The target is a DUF2867 domain-containing protein from a Hyphomicrobiales bacterium.

Target sequence: MAYVREVEIAQKDIDRILSGADFADNFIAMVDDQEITLEQAARRSFDVSPKWIEVLLAIRNIVVKPFGLRGASEEVKRLKSLPKEEVFGFFPVISQSPNEIILGFDDTHLDFRIRIYFQQIGDQKGICAATIVKTHNLFGRIYMFFVKPFHRVIVPAMLKQVR

Starting minibinder: SEKEEIMSFLLKVLDGMVTGAPGGYYKKEGGVTEEEIEKEVQEIMKDLSPELRALVKFMLAMRDLFKEQLKEEEQ

A model of the two together, with the target as the first chain:
Amino acid sequence: MAYVREVEIAQKDIDRILSGADFADNFIAMVDDQEITLEQAARRSFDVSPKWIEVLLAIRNIVVKPFGLRGASEEVKRLKSLPKEEVFGFFPVISQSPNEIILGFDDTHLDFRIRIYFQQIGDQKGICAATIVKTHNLFGRIYMFFVKPFHRVIVPAMLKQVR
Amino acid sequence: SEKEEIMSFLLKVLDGMVTGAPGGYYKKEGGVTEEEIEKEVQEIMKDLSPELRALVKFMLAMRDLFKEQLKEEEQ
Repeated sequence: MAYVREVEIAQKDIDRILSGADFADNFIAMVDDQEITLEQAARRSFDVSPKWIEVLLAIRNIVVKPFGLRGASEEVKRLKSLPKEEVFGFFPVISQSPNEIILGFDDTHLDFRIRIYFQQIGDQKGICAATIVKTHNLFGRIYMFFVKPFHRVIVPAMLKQVR
Repeated sequence: SEKEEIMSFLLKVLDGMVTGAPGGYYKKEGGVTEEEIEKEVQEIMKDLSPELRALVKFMLAMRDLFKEQLKEEEQ
């Protein structure tokens, strides 16, 4: 069975992170190193993309050329301008502590958050990435319609890199 | 302009697709279904330029591929 699995997230935790959210999921990957810090685990998971995700990025770059492509979207340009400490993978940091890292952004169409934290399951420690989204309008819901299947494949693939 | 705003939105969607940005299960009561959203996408395509319509069709095809991948992984 896959080393990463989906687990439930309590409504109180959803509401604390992003009140009024209309999407949420939570994935956990078990961590081998019981002494690893949350920041180290998050970096191991999210700072390096698997090769097939880099192929998707290359395909994206080809596809956007006809559209007058200077060429990254405004969001990608913003992410590239951030200091390395303010980004985990593709996601800007909102807050960070030894016990919790919150990534995300707000825009006209949706707000999203990713909560990274450790959870103990039995005698094993796992790293969780909870994704919580609040859509604001039809375009936000269209965004989620396209992105959701990719998210549900990509996040587990990133998270299992914690090993 | 309106054309530039739509193009910028579609590029944002494509970036979210390739990065796996937000996602999750649907929790909101009274929200629209995926079928209803797909119908809105089809209606929007009718008013797009041929180039943007082709982009949206490509995005739909990629989404279908990833939905099939999810089914296989859930097995």

All structures and binding effects here come from computation, not measurement.

Round 1 makes G16D+G30N in the binder. Gly16, in helix 1, grazes target Tyr143 and Val147, while loop residue Gly30 has no stable partner. The pair is predicted to enhance affinity over the starting design and becomes the baseline. Asp16 packs against Tyr143 and hydrogen-bonds to it, binder Lys12 leaves that ring, and Asn30 brushes target Arg141. The new bond may help, but neither mutation is tested alone.

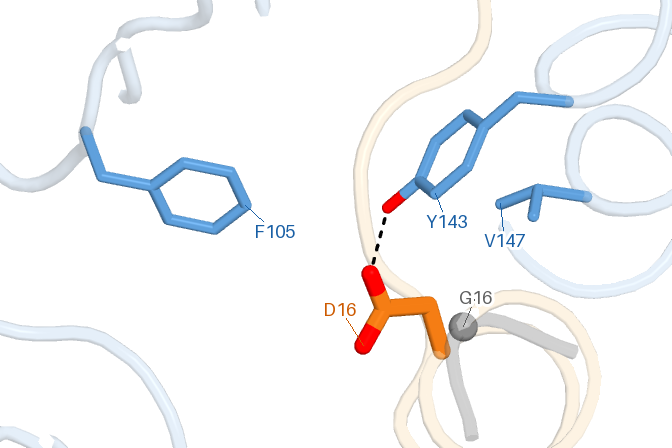
G16D beside target Phe105, Tyr143 and Val147, with the old side chain gray, the new one orange and target residues blue. These views use one predicted model apiece and draw its polar contacts as dashes; the discussion ignores those that don't recur across predictions.

Round 2 tries Y26E+R63L+K67D. Binder loop residue Tyr26 touches target Phe23 and hydrogen-bonds to the Phe145 backbone. In helix 3, Arg63 bonds to that same backbone and lies against target Phe145, Phe146 and Pro149, the last shared with binder Lys67. Predicted engagement wanes sharply. No reliable complex emerges, perhaps because both side-chain hydrogen bonds are removed.

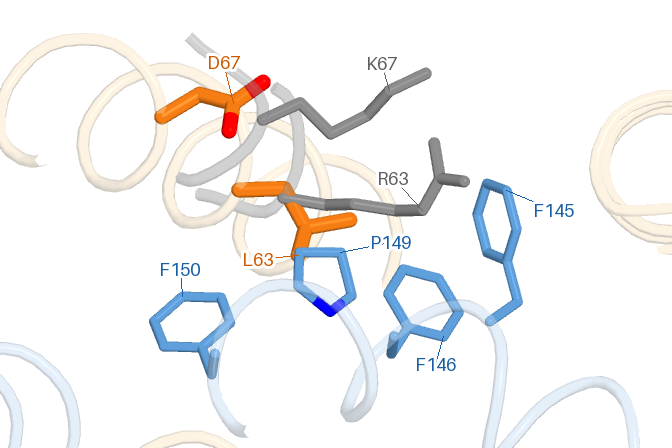
R63L+K67D near target Phe145, Phe146, Pro149 and Phe150.

Round 3 tests E40Q+F66T. Glu40, in binder helix 2, meets target Leu138, while Phe66, in helix 3, covers a hydrophobic target patch of Trp52, Leu56, Pro149, Phe150 and Val153. The pair reduces modelled binding. Gln40 keeps its contact, but Thr66 reaches only Pro149 and Phe150. Threonine may be too short and polar here.

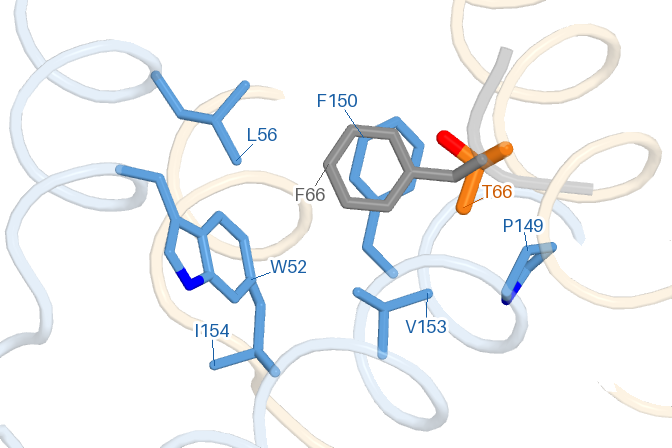
F66T among target Trp52, Leu56, Pro149, Phe150 and Val153.

Round 4 makes P22G in the binder loop, where proline rests against target Phe112, Val133, Tyr143 and Met144. The mutant looks like an improvement in the prediction and becomes the baseline. The Gly22 backbone takes over a hydrogen bond to target His151 from binder Ala21, which now meets Phe112. Binder Leu14 also gains target Val63. Glycine's flexibility and free backbone NH plausibly let the loop settle better.

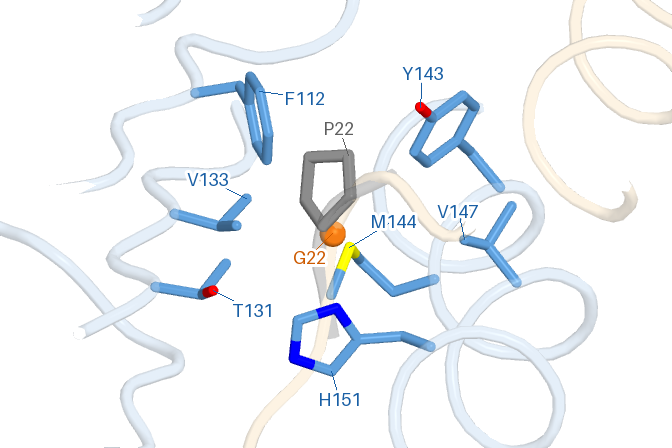
P22G with target Phe112, Val133, Tyr143, Met144 and His151.

Round 5 tries K12S+F66W. Binder Lys12 forms a salt bridge with target Glu75 and touches Phe105, while binder Phe66 occupies its hydrophobic patch. The computed consequence for complex formation is a large loss, with no dependable placement of the binder. The removed charge or tryptophan's bulk could be responsible.

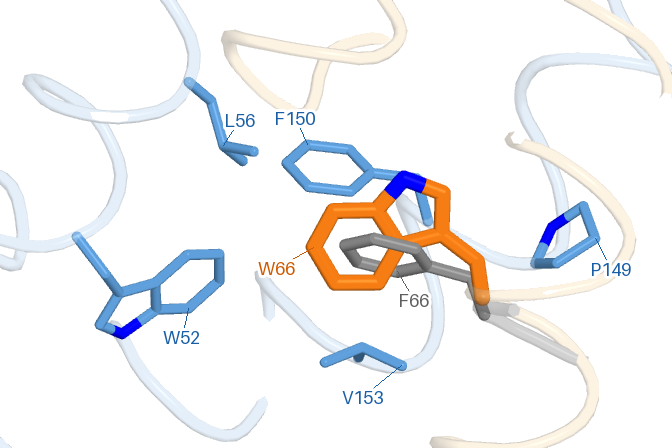
F66W beside target Trp52, Leu56, Pro149, Phe150 and Val153.

Round 6 combines V18A+Y25W+I44W. Binder Val18, in helix 1, contacts target Leu56, Leu57 and Arg60. Binder Tyr25 hydrogen-bonds to target Glu6, Arg152 and Ala24, and binder Ile44 skims target Phe139 and Ile142. The set is predicted to reduce affinity. Trp44 packs more closely, but Ala18 loses Arg60 and Trp25 trades its bonds for contact with target Lys148. Those losses may outweigh the added packing.

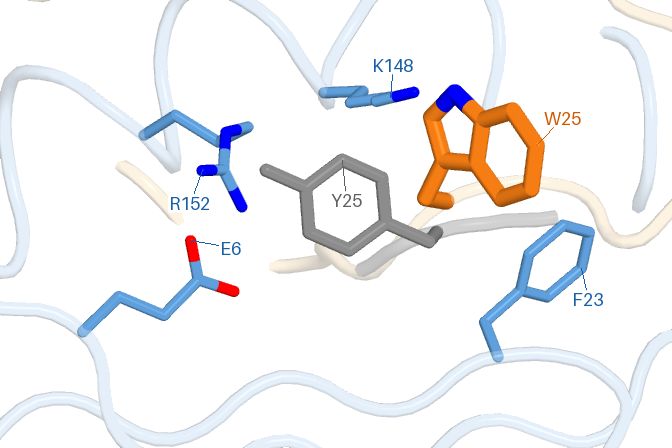
Y25W near target Glu6, Phe23, Lys148 and Arg152.

Round 7 tests L14Y+F66P. Binder Leu14 sits against target Arg60 and Val63, and binder Phe66 against the patch around target Phe150. Modelled engagement falls steeply, leaving no trustworthy structure. Proline probably disturbs helix 3, and tyrosine may also crowd the interface.

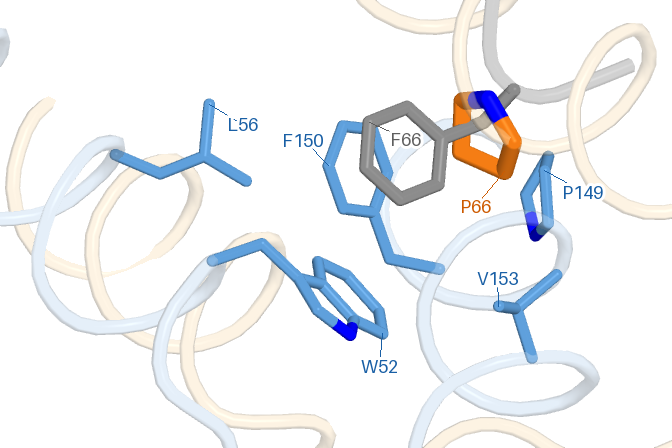
F66P with target Trp52, Leu56, Pro149, Phe150 and Val153.

Round 8 makes V18I, at the valine facing target Leu56, Leu57 and Arg60. In this binder, it reduces predicted binding. Ile18 keeps those partners, but binder Leu14 loses target Val63 and binder Phe66 loses Leu56. Together with the alanine variant, this suggests a site sized for valine.

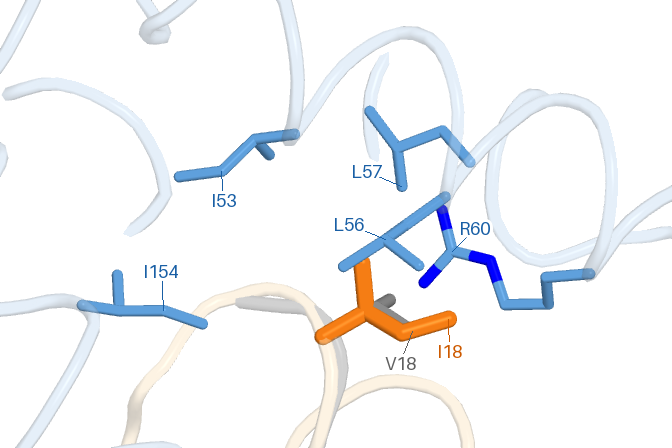
V18I among target Ile53, Leu56, Leu57, Arg60 and Ile154.

Round 9 puts L55P+E73D into binder helix 3, where Leu55 leans on target Phe67 and Glu73 makes no lasting contact. The mutant looks like a long step backward in the prediction, with no convincing bound arrangement. A helix-breaking proline is the likelier cause.

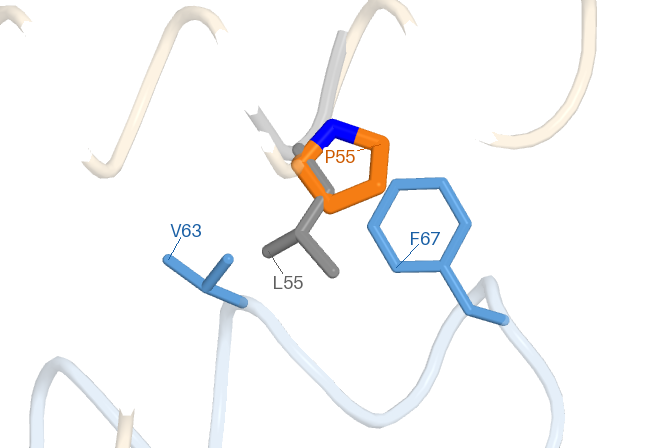
L55P beside target Val63 and Phe67.

Round 10 tries V32K+R63K. Binder loop residue Val32 touches target Arg141, and binder Arg63 bonds to the target's Phe145 backbone. The predicted effect on complex formation is a large loss. Lys63 keeps the packing but not the bond, Lys32 only grazes Arg141, and the loop loses hydrogen bonds to target Asp25 and Arg152. Lysine may lack arginine's reach at 63 and be repelled by Arg141 at 32.

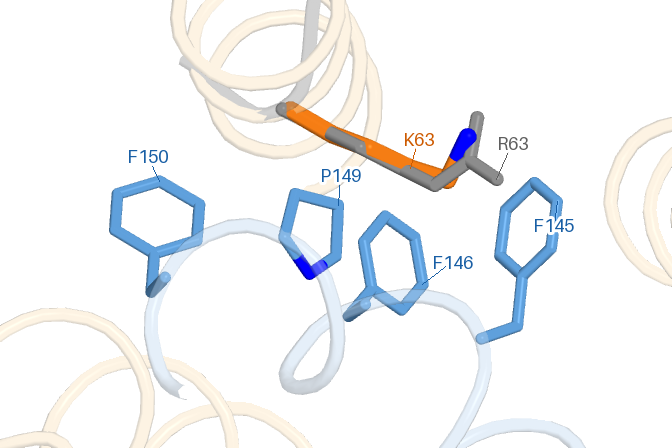
R63K near target Phe145, Phe146, Pro149 and Phe150.

Round 11 combines M59K+M62V+R63L in helix 3. The methionines cover target Phe146 and Phe150 respectively, beside the arginine's bond to Phe145. The set is predicted to reduce affinity greatly, and no reliable complex results. Burying a charge against aromatic rings may compound the loss of that bond.

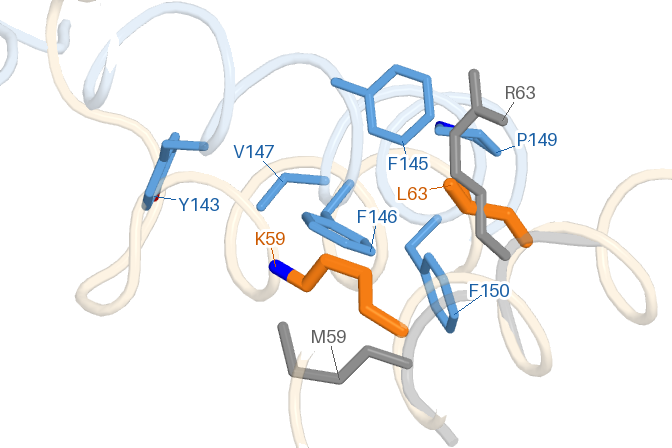
M59K+R63L laid onto the earlier design's pose, near target Phe145, Phe146 and Phe150.

Round 12 tests D16G+F66M+Q69K. Binder Asp16 bonds to target Tyr143, binder Phe66 covers its patch, and binder Gln69 brushes target Val153. Predicted engagement intensifies greatly, and this becomes the baseline. Gly16 gives up the bond, Met66 keeps only Pro149, Phe150 and Val153, and Lys69 packs against Val153. Elsewhere, binder Lys12 gains a salt bridge to target Asp107, binder Ala21 a backbone hydrogen bond to Tyr143, and binder Phe58 contact with target Ile59. Flexible methionine may let the binder seat better, though the credit cannot be divided.

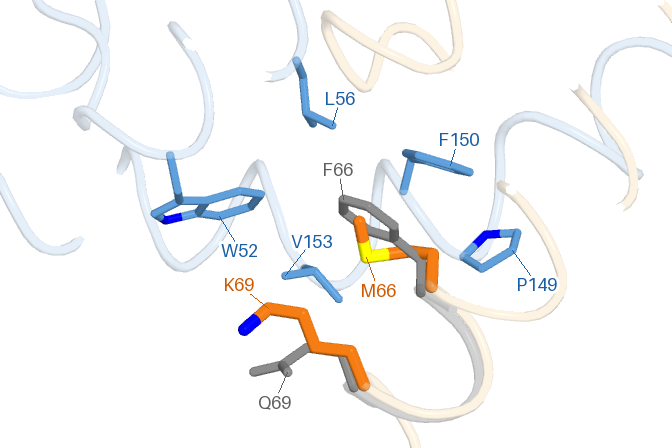
F66M+Q69K with target Trp52, Leu56, Pro149, Phe150 and Val153.

Round 13 makes K27E+M66F. Binder Lys27 pairs backbones with target Asp22 and touches Ala24, while binder Met66 meets target Pro149, Phe150 and Val153. The pair reduces computed binding. Phe66 regains target Trp52 and Leu56, and Glu27 swaps its partners for target Phe23 and a salt bridge to Arg141. The lost backbone pairing may matter, as may binder Phe58 leaving target Ile59.

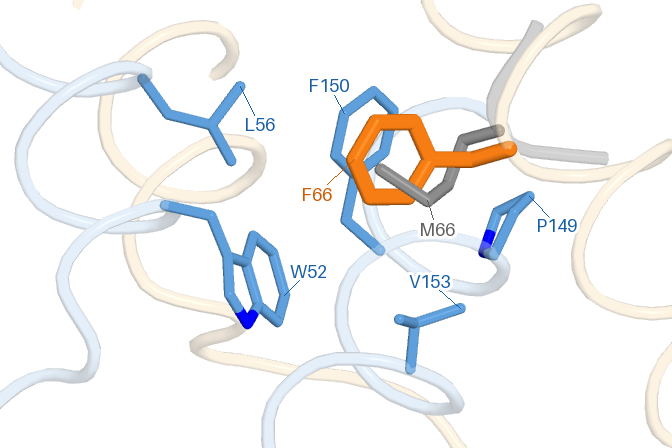
M66F among target Trp52, Leu56, Pro149, Phe150 and Val153.

Round 14 tries E38D in helix 2, where glutamate lies against target Phe145. In the prediction the mutant looks like a wash, and it is not kept. Asp38 still reaches Phe145, suggesting that the shorter acid suffices.

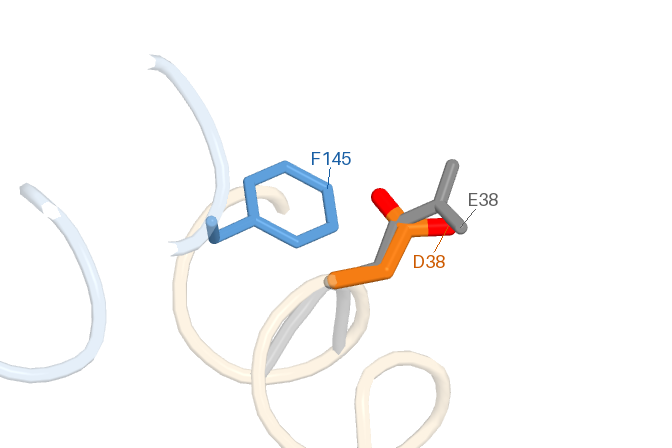
E38D beside target Phe145.

Round 15 tests R63D, replacing the arginine that bonds to the target's Phe145 backbone and lies along Phe145 and Phe146. The expected consequence for complex formation is a loss. Asp63 touches target Phe146 and Pro149 but loses Phe145 entirely. Aspartate cannot donate a hydrogen bond to a backbone carbonyl, which probably contributes.

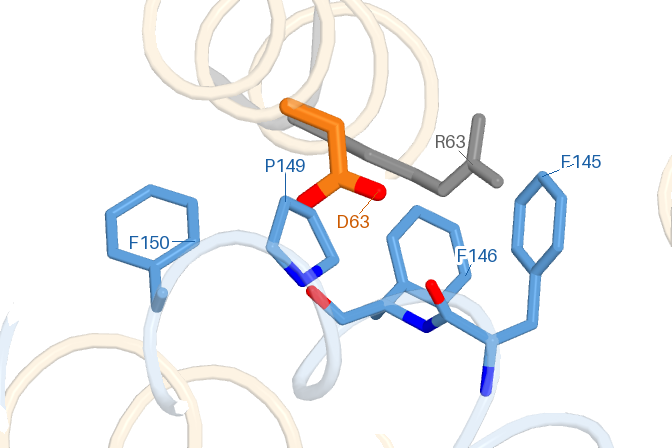
R63D near target Phe145, Phe146, Pro149 and Phe150.

Round 16 makes T19V+R63F. Thr19 ends binder helix 1 against target Phe90, and binder Arg63 holds target Phe145 and Phe146. The pair is predicted to reduce affinity severely, with no credible placement. An aromatic ring may be no substitute for arginine's hydrogen bond, although T19V could share the blame.

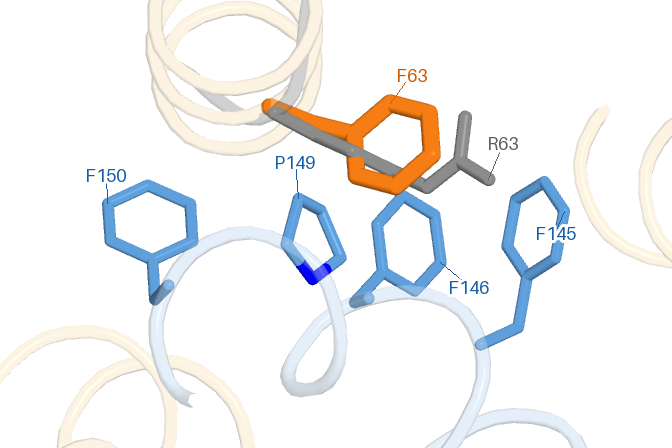
R63F with target Phe145, Phe146, Pro149 and Phe150.

Round 17 tries A21D+R63I. Binder Ala21 nestles against target Phe91 and Phe112 and bonds through its backbone to Tyr143, while binder Arg63 bonds to target Phe145. Modelled engagement wanes sharply, and the complex is too uncertain to read. A carboxylate among aromatic rings and the missing arginine are both plausible causes.

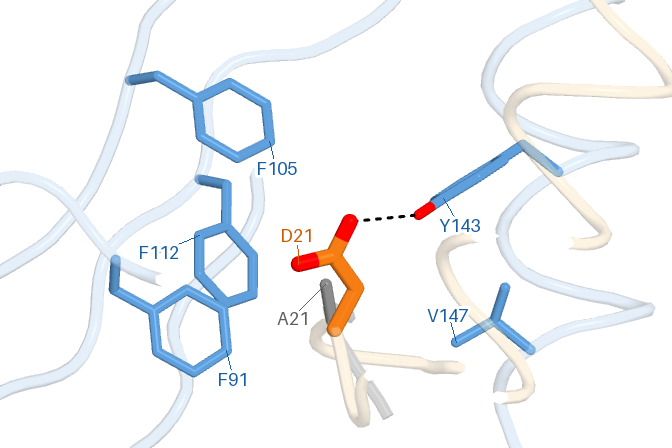
A21D among target Phe91, Phe105, Phe112, Tyr143 and Val147.

The best design is the round 12 baseline, predicted to bind far better than the start. It carries P22G+G30N+F66M+Q69K, with position 16 back to glycine.

Final sequence: SEKEEIMSFLLKVLDGMVTGAGGGYYKKENGVTEEEIEKEVQEIMKDLSPELRALVKFMLAMRDLMKEKLKEEEQ

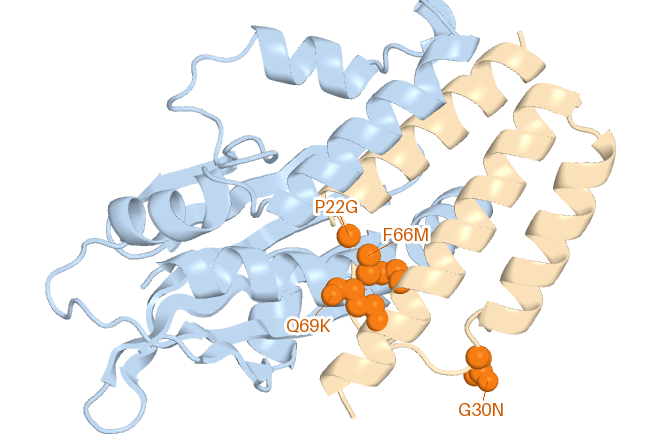
The final complex, with the target pale blue, the binder pale orange and side chains that differ from the start as orange spheres.

The predictions favor a binder that covers the target's hydrophobic helices and adds well-placed polar bonds. Binder Phe9, Val13, Met17, Met59 and Met62 cover the surface around target Tyr143, Phe146 and Phe150, and binder Leu55 meets target Phe67. Binder Lys12 and Asp15 form salt bridges with target Asp107 and Arg60, though none of these binder positions is tested alone.

Single mutations support valine at 18, glycine at 22 and arginine at 63. Every variant lacking that arginine, with its bond to the target's Phe145 backbone, fares worse. On weaker evidence from combined mutations, the predictions favor methionine at 66 with lysine at 69, a small nonpolar residue at 21, and a loop whose Tyr25 and Lys27 pair backbones with target Ala24 and Asp22. Position 38 accepts either acid. They disfavor proline in helix 3, new charges at 21 or 59, and tryptophan or threonine at 66.